A patch of greasy side chains edged with charges poses a double problem: a binder has to cover the hydrocarbon without stranding the charged groups beside it. This site on the RelE/StbE replicon stabilization toxin is such a patch, built mostly from helices and strand residues.

The target sequence: MIWIIVTKDEFERQFRDLTRKDKPLAERLAKAILKLEDNPYLGKPLSYDLSGLWSLRVGKYRIIYEINENEKKVILRAVSHRKKSY

The starting nanobody: QVQLVESGGGLVQAGGSLRLSCAASGFTISDYSMAWFRRAPGKEREFVAAISGLGGSTYYTDSVKGRFTISRDHAKNTVSLQMNSLRPEDTAVYYCARSDGYVPLRNELSYDYWGQGTRVTVSA

Predicted complex (target, then binder):
Amino acid sequence: MIWIIVTKDEFERQFRDLTRKDKPLAERLAKAILKLEDNPYLGKPLSYDLSGLWSLRVGKYRIIYEINENEKKVILRAVSHRKKSY
Amino acid sequence: QVQLVESGGGLVQAGGSLRLSCAASGFTISDYSMAWFRRAPGKEREFVAAISGLGGSTYYTDSVKGRFTISRDHAKNTVSLQMNSLRPEDTAVYYCARSDGYVPLRNELSYDYWGQGTRVTVSA
């Protein structure tokens, strides 16, 4: 089963900012997103409440996303350095 | 206005080659991931190949790896699919699609804009 990936504008901007001069990083992040398309449960939940935010680590970076099981959607919210993004 | 127009389909014998082209207007192809999908008679539309925005990384469904090549030409604002070693099971209407962003995706529901398709028939 292949999930529907939906991206928010903020995710696309952050992806572009991180990768425009770093093709190897673009490829690593894209491969990780393709894995989420196959299985969004590869990441870890950020909270055990019903908000449903998840995080997938990719080296020094992380992808923040939501899982909508009813619609089979994975909503990509953000991508940034794991610690230094704040 | 976003438009995608496919061309290059036709009838070809098994083992032959075809090159499909997708002319894009209303946007710059390097800003978005682009993909080819196909629909065989009586079947659902399936992913064939995608090329990412920005860096141009390419991805293929397993049955076409090594035979098909997706590429783009920024000057002509086109995406192409070179199809070699064609087989009868490659017979389908081929569609060009654009996503909302840079990331190449395999689910057709992640793509917002579609061409009308070009028919490829591969005879035994």

Numbering runs sequentially along each chain, not by an antibody scheme. The nanobody meets the target with its CDR2 and CDR3 loops, and each variant is built from and compared with the best design so far, the reference. All structures and outcomes here are computed, not measured.

## Positions 102 and 106

Are Y to W at position 102 and R to G at position 106, both in CDR3, positive, negative or neutral for affinity? Strongly negative, the prediction says. In the reference, Y102 rests against target F15 and R16, while R106 forms salt bridges with target E37 and D38. Glycine cannot make those bridges, but the variant has no reliable pose and the bulkier tryptophan may share the blame.

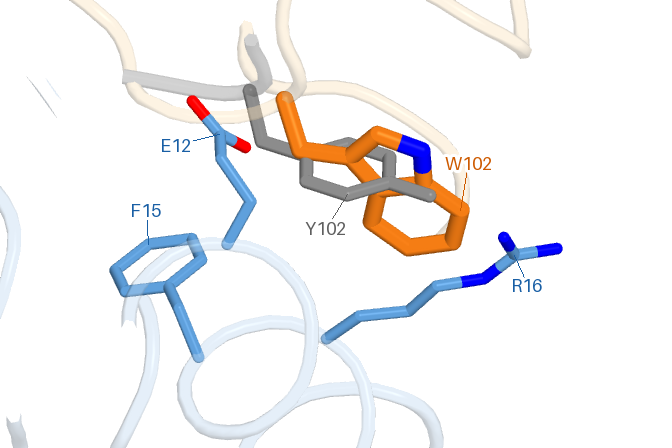
Y to W at position 102, with the old side chain gray, the new one orange, and target E12, F15 and R16 blue. These views use one predicted model apiece and draw its polar contacts as dashes; the text goes by what most predictions agree on, which may be fewer bonds.

## Position 110

Does S to P at position 110 reduce affinity? Yes, predicted affinity drops sharply. This CDR3 serine hydrogen-bonds to the backbone of target I5. Proline has neither a hydroxyl nor a backbone NH, so it probably breaks that link and may distort the loop.

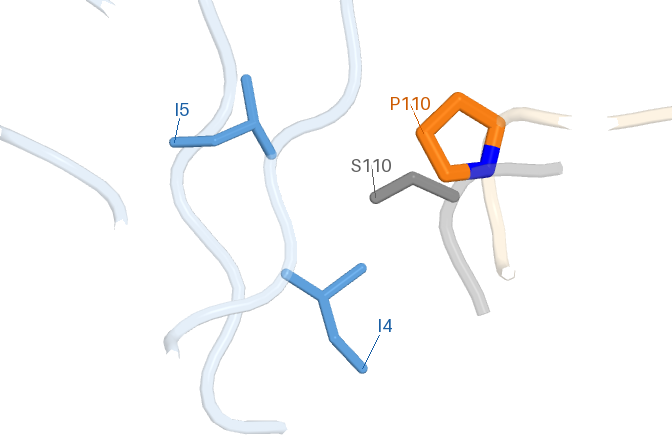
S to P at position 110, beside target I4 and I5.

## Positions 104 and 107

How do P to G at position 104 and N to S at position 107 affect recognition? Modelled recognition suffers badly. Binder P104 only grazes target A30 and L34, whereas N107 hydrogen-bonds to the backbone of target I2 and lies against W3 and I4. Serine may be too short, or glycine may loosen CDR3.

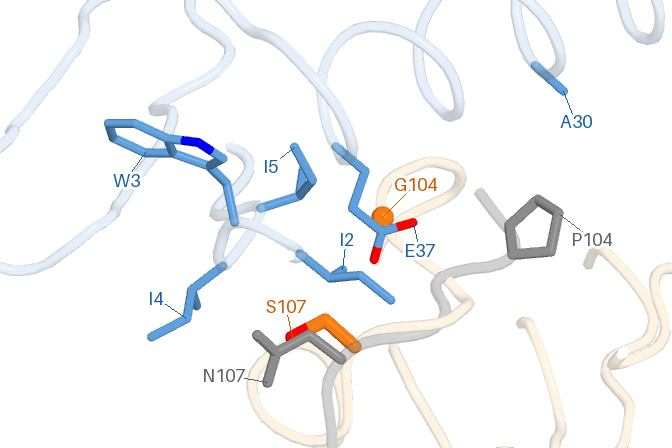
P to G at position 104 and N to S at position 107, overlaid on the reference pose near target I2, W3, I4 and A30.

## Position 57

What happens to affinity with S to K at position 57? It is predicted to fall. This CDR2 serine hydrogen-bonds to target E27, so a positive charge might look attractive. No dependable pose explains the loss, though lysine may simply be too long.

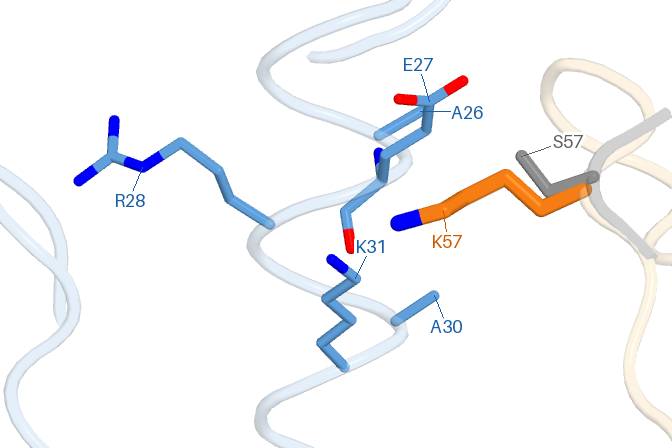
S to K at position 57, overlaid on the reference pose near target A26, E27 and K31.

## Position 103

Is binding impaired by V to H at position 103? Yes, severely, in the model. Binder V103 sits against target F15 and I33, and these hydrophobic helix residues are probably poor company for a larger, polar ring.

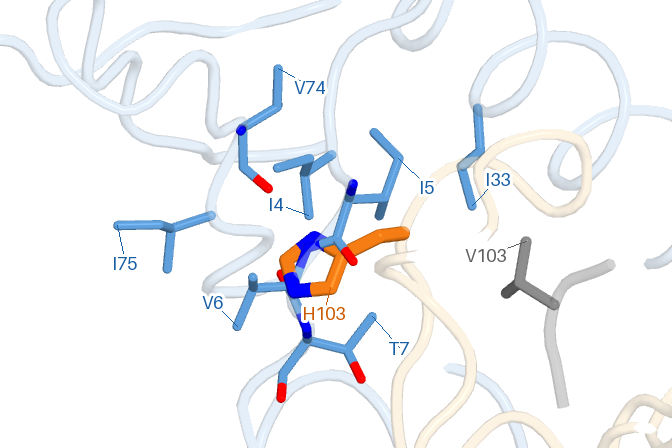
V to H at position 103, overlaid on the reference pose near target I5, T7 and I33.

## Positions 104 and 106

Should a variant with P to R at position 104 and R to F at position 106 take priority? No, expected binding falls steeply. Phenylalanine cannot pair with target E37 and D38 as arginine does, and an arginine two places earlier evidently does not compensate. Either substitution could be costly.

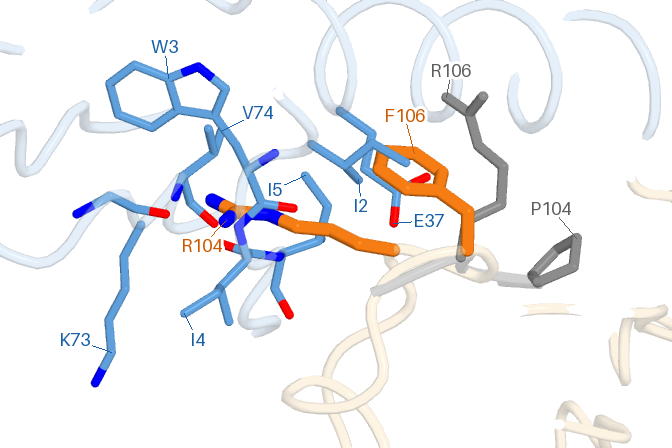
P to R at position 104 and R to F at position 106, overlaid on the reference pose near target I2, W3 and E37.

## Positions 57 and 102

How do S to T at position 57 and Y to F at position 102 rate for affinity? About neutral, by prediction. Threonine touches target E27 where serine hydrogen-bonds to it. Phenylalanine keeps the packing against target F15 and R16, though the backbone hydrogen bond to E12 goes. The ring may matter more than its hydroxyl, but the starting design remains the reference.

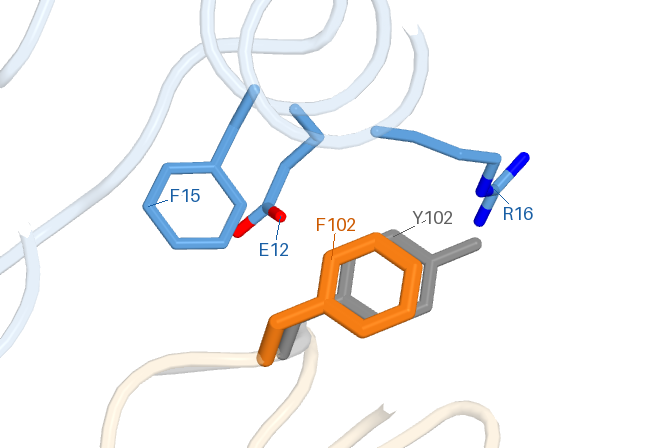
Y to F at position 102, with target E12, F15 and R16.

## Positions 59 and 101

Do Y to W at position 59 and G to N at position 101 reduce affinity? Yes, computed affinity declines. In the reference, Y59 of CDR2 leans on target L34 and G101 of CDR3 brushes target E12. Both substitutions add bulk, but without a trustworthy pose, crowding is only a guess.

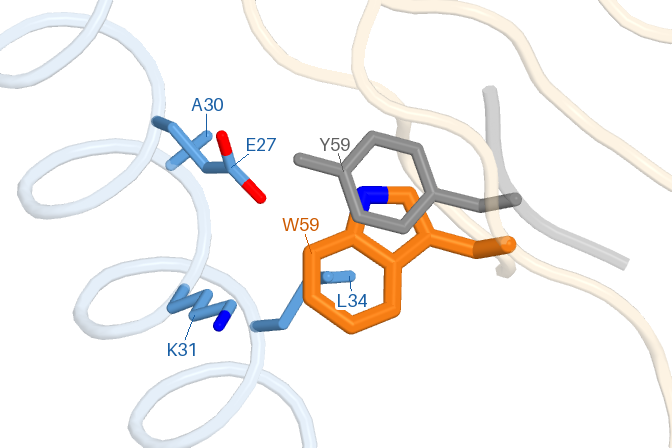
Y to W at position 59, with target E27, A30, K31 and L34.

## Position 106

What does R to K at position 106 do to recognition? Predicted recognition suffers. Besides bridging target E37 and D38, the arginine hydrogen-bonds to the backbone of target L34 and touches I2. Lysine keeps the charge, so the loss suggests that arginine's broad, branched tip serves several partners better than a single amine.

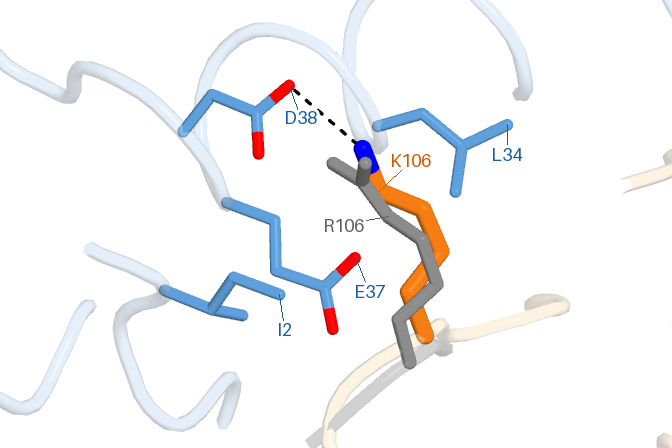
R to K at position 106, with target I2, L34, E37 and D38.

## Positions 101 and 106

Is binding impaired by G to S at position 101 together with R to K at position 106? Yes, it is modelled as weaker. Serine turns a glancing contact with target E12 into a hydrogen bond. Lysine keeps the salt bridge to target D38, but loses the one to E37 and the bond to the L34 backbone. Binder S57 also loses its bond to target E27, and the new hydrogen bond apparently cannot cover these costs.

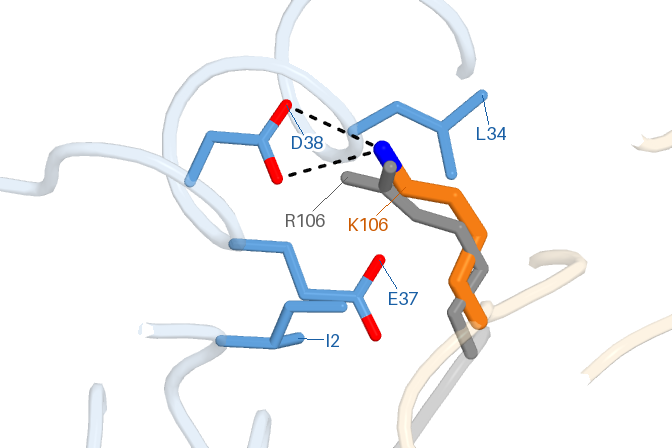
R to K at position 106 in this variant, beside target I2, L34, E37 and D38.

## Positions 57 and 106

Do S to G at position 57 and R to T at position 106 deserve priority? No, predicted binding is far weaker. Glycine lacks the hydroxyl that reaches target E27, and threonine is too short and neutral to bridge target E37 and D38. Both losses may contribute.

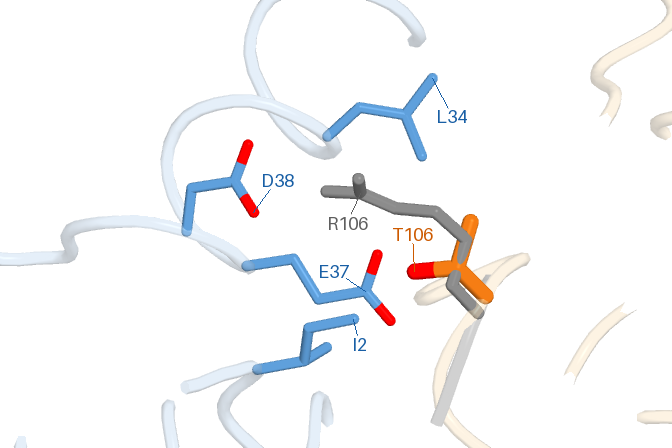
R to T at position 106, overlaid on the reference pose near target L34, E37 and D38.

## Position 101

Is G to E at position 101 positive, negative or neutral for affinity? Very negative, as computed. The glycine sits just within reach of target E12, so glutamate probably brings two negative charges together. The loop may also have little room for a long side chain.

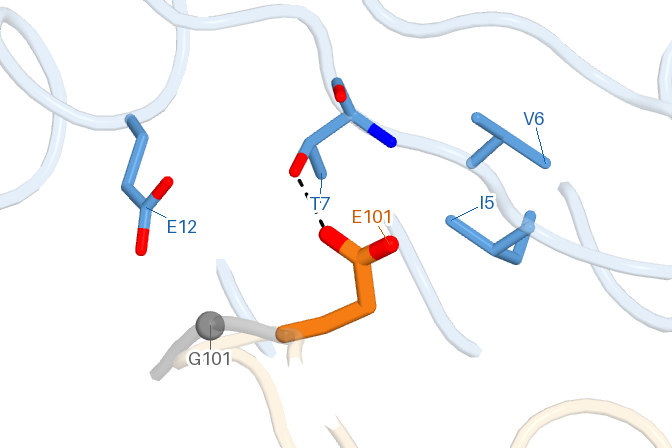
G to E at position 101, with target I5, T7 and E12.

## Positions 104 and 105

Do P to N at position 104 and L to F at position 105 lower affinity? Yes, the predicted loss is large. In the reference, P104 skims target A30 and L34, and L105 nestles against target I5 and E37. Asparagine brings a polar group toward a greasy surface and phenylalanine needs more space, but this variant cannot separate the two.

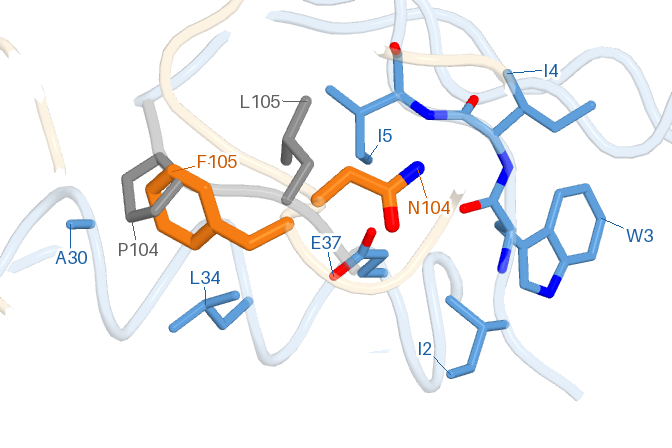
P to N at position 104 and L to F at position 105, overlaid on the reference pose near target I5, A30, L34 and E37.

## Positions 57 and 105

How does recognition respond to S to V at position 57 and L to F at position 105? It is predicted to improve, and this variant becomes the reference. Valine trades the hydrogen bond to target E27 for packing, while phenylalanine keeps target I5 and E37 and adds I33. Binder V103 and P104 settle against target L34, although V103 leaves target F15 and R106 loses its bond to the L34 backbone.

Extra hydrophobic contact plausibly explains the gain, with neither substitution isolated. Since phenylalanine is tolerated here, asparagine looks the likelier problem in the previous variant.

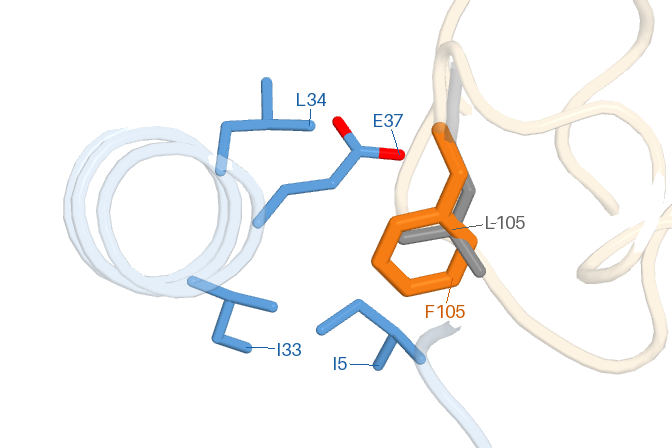
L to F at position 105, with target I5, I33, L34 and E37.

## Positions 105 and 109

What happens to affinity with F to N at position 105 and L to Y at position 109? Modelled affinity plunges. Asparagine is a small, polar replacement for a ring that covers target I5 and I33, and tyrosine may fit target I4 less well than leucine does. The model gives no firm pose to distinguish them.

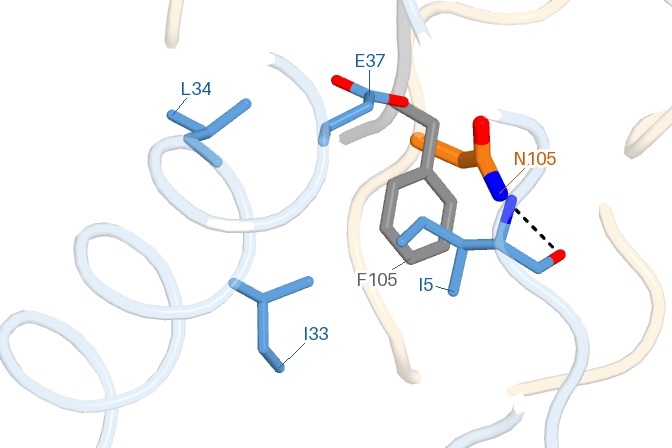
F to N at position 105, with target I5, I33, L34 and E37.

## Position 99

Is binding impaired by S to R at position 99? Not at all: predicted binding is enhanced, and the substitution joins the reference. The serine, early in CDR3, has no lasting contact with the target. Arginine reaches far enough to hydrogen-bond to target T7 and form a salt bridge with E12, which likely accounts for the gain. Packing also shifts, with binder V103 regaining target F15 and R106 leaving target I2.

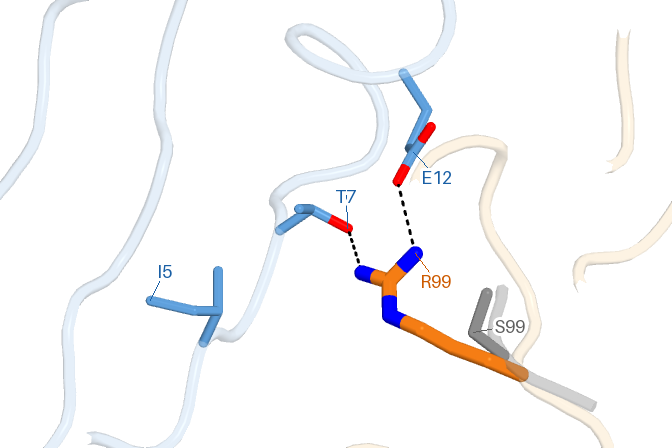
S to R at position 99, with target I5, T7 and E12.

## Positions 104 and 105 again

Should P to I at position 104 with F to L at position 105 take priority? Yes, expected binding rises greatly, and both are carried forward. Where proline only grazes target L34, isoleucine packs against target A30. The restored leucine keeps target I5 and E37 but gives up I33 and L34. Elsewhere, binder V57 gains target A26 and R106 gains target L34, while V103 loses some packing. The loop may seat better against the helix, though the contacts alone do not explain so large a gain.

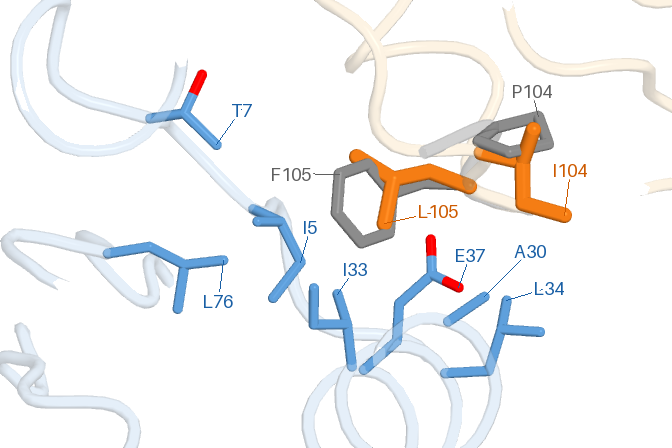
P to I at position 104 and F to L at position 105, with target I5, A30, I33, L34 and E37.

## What this target wants

This last variant is the best overall, predicted to bind far better than the start. Its net substitutions are S to V at position 57, S to R at position 99 and P to I at position 104.

Its sequence: QVQLVESGGGLVQAGGSLRLSCAASGFTISDYSMAWFRRAPGKEREFVAAISGLGGVTYYTDSVKGRFTISRDHAKNTVSLQMNSLRPEDTAVYYCARRDGYVILRNELSYDYWGQGTRVTVSA

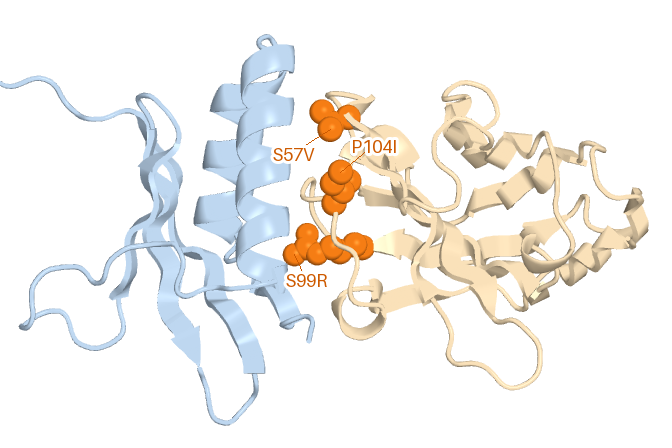
The final complex, with the target pale blue, the binder pale orange and side chains that differ from the start as orange spheres.

The predictions favor a hydrophobic CDR3 center flanked by arginines. Binder V103, I104 and L105 cover target F15, I33, A30 and I5, with an aromatic ring at position 102 against target F15 and R16. Binder R99 pairs with target E12, and R106 with target E37 and D38. Binder N107 hydrogen-bonds to the target backbone and L109 covers target I4, while CDR2 adds packing through a compact residue at 57 and tyrosine at 59.

The clearest things to avoid, each tested alone, are lysine at 57 or 106, glutamate at 101, histidine at 103 and proline at 110. Polar residues at 104 and 105 also look unpromising, though they appear only in paired substitutions. Every variant that replaces R106 is predicted to bind less well, even when the charge is kept.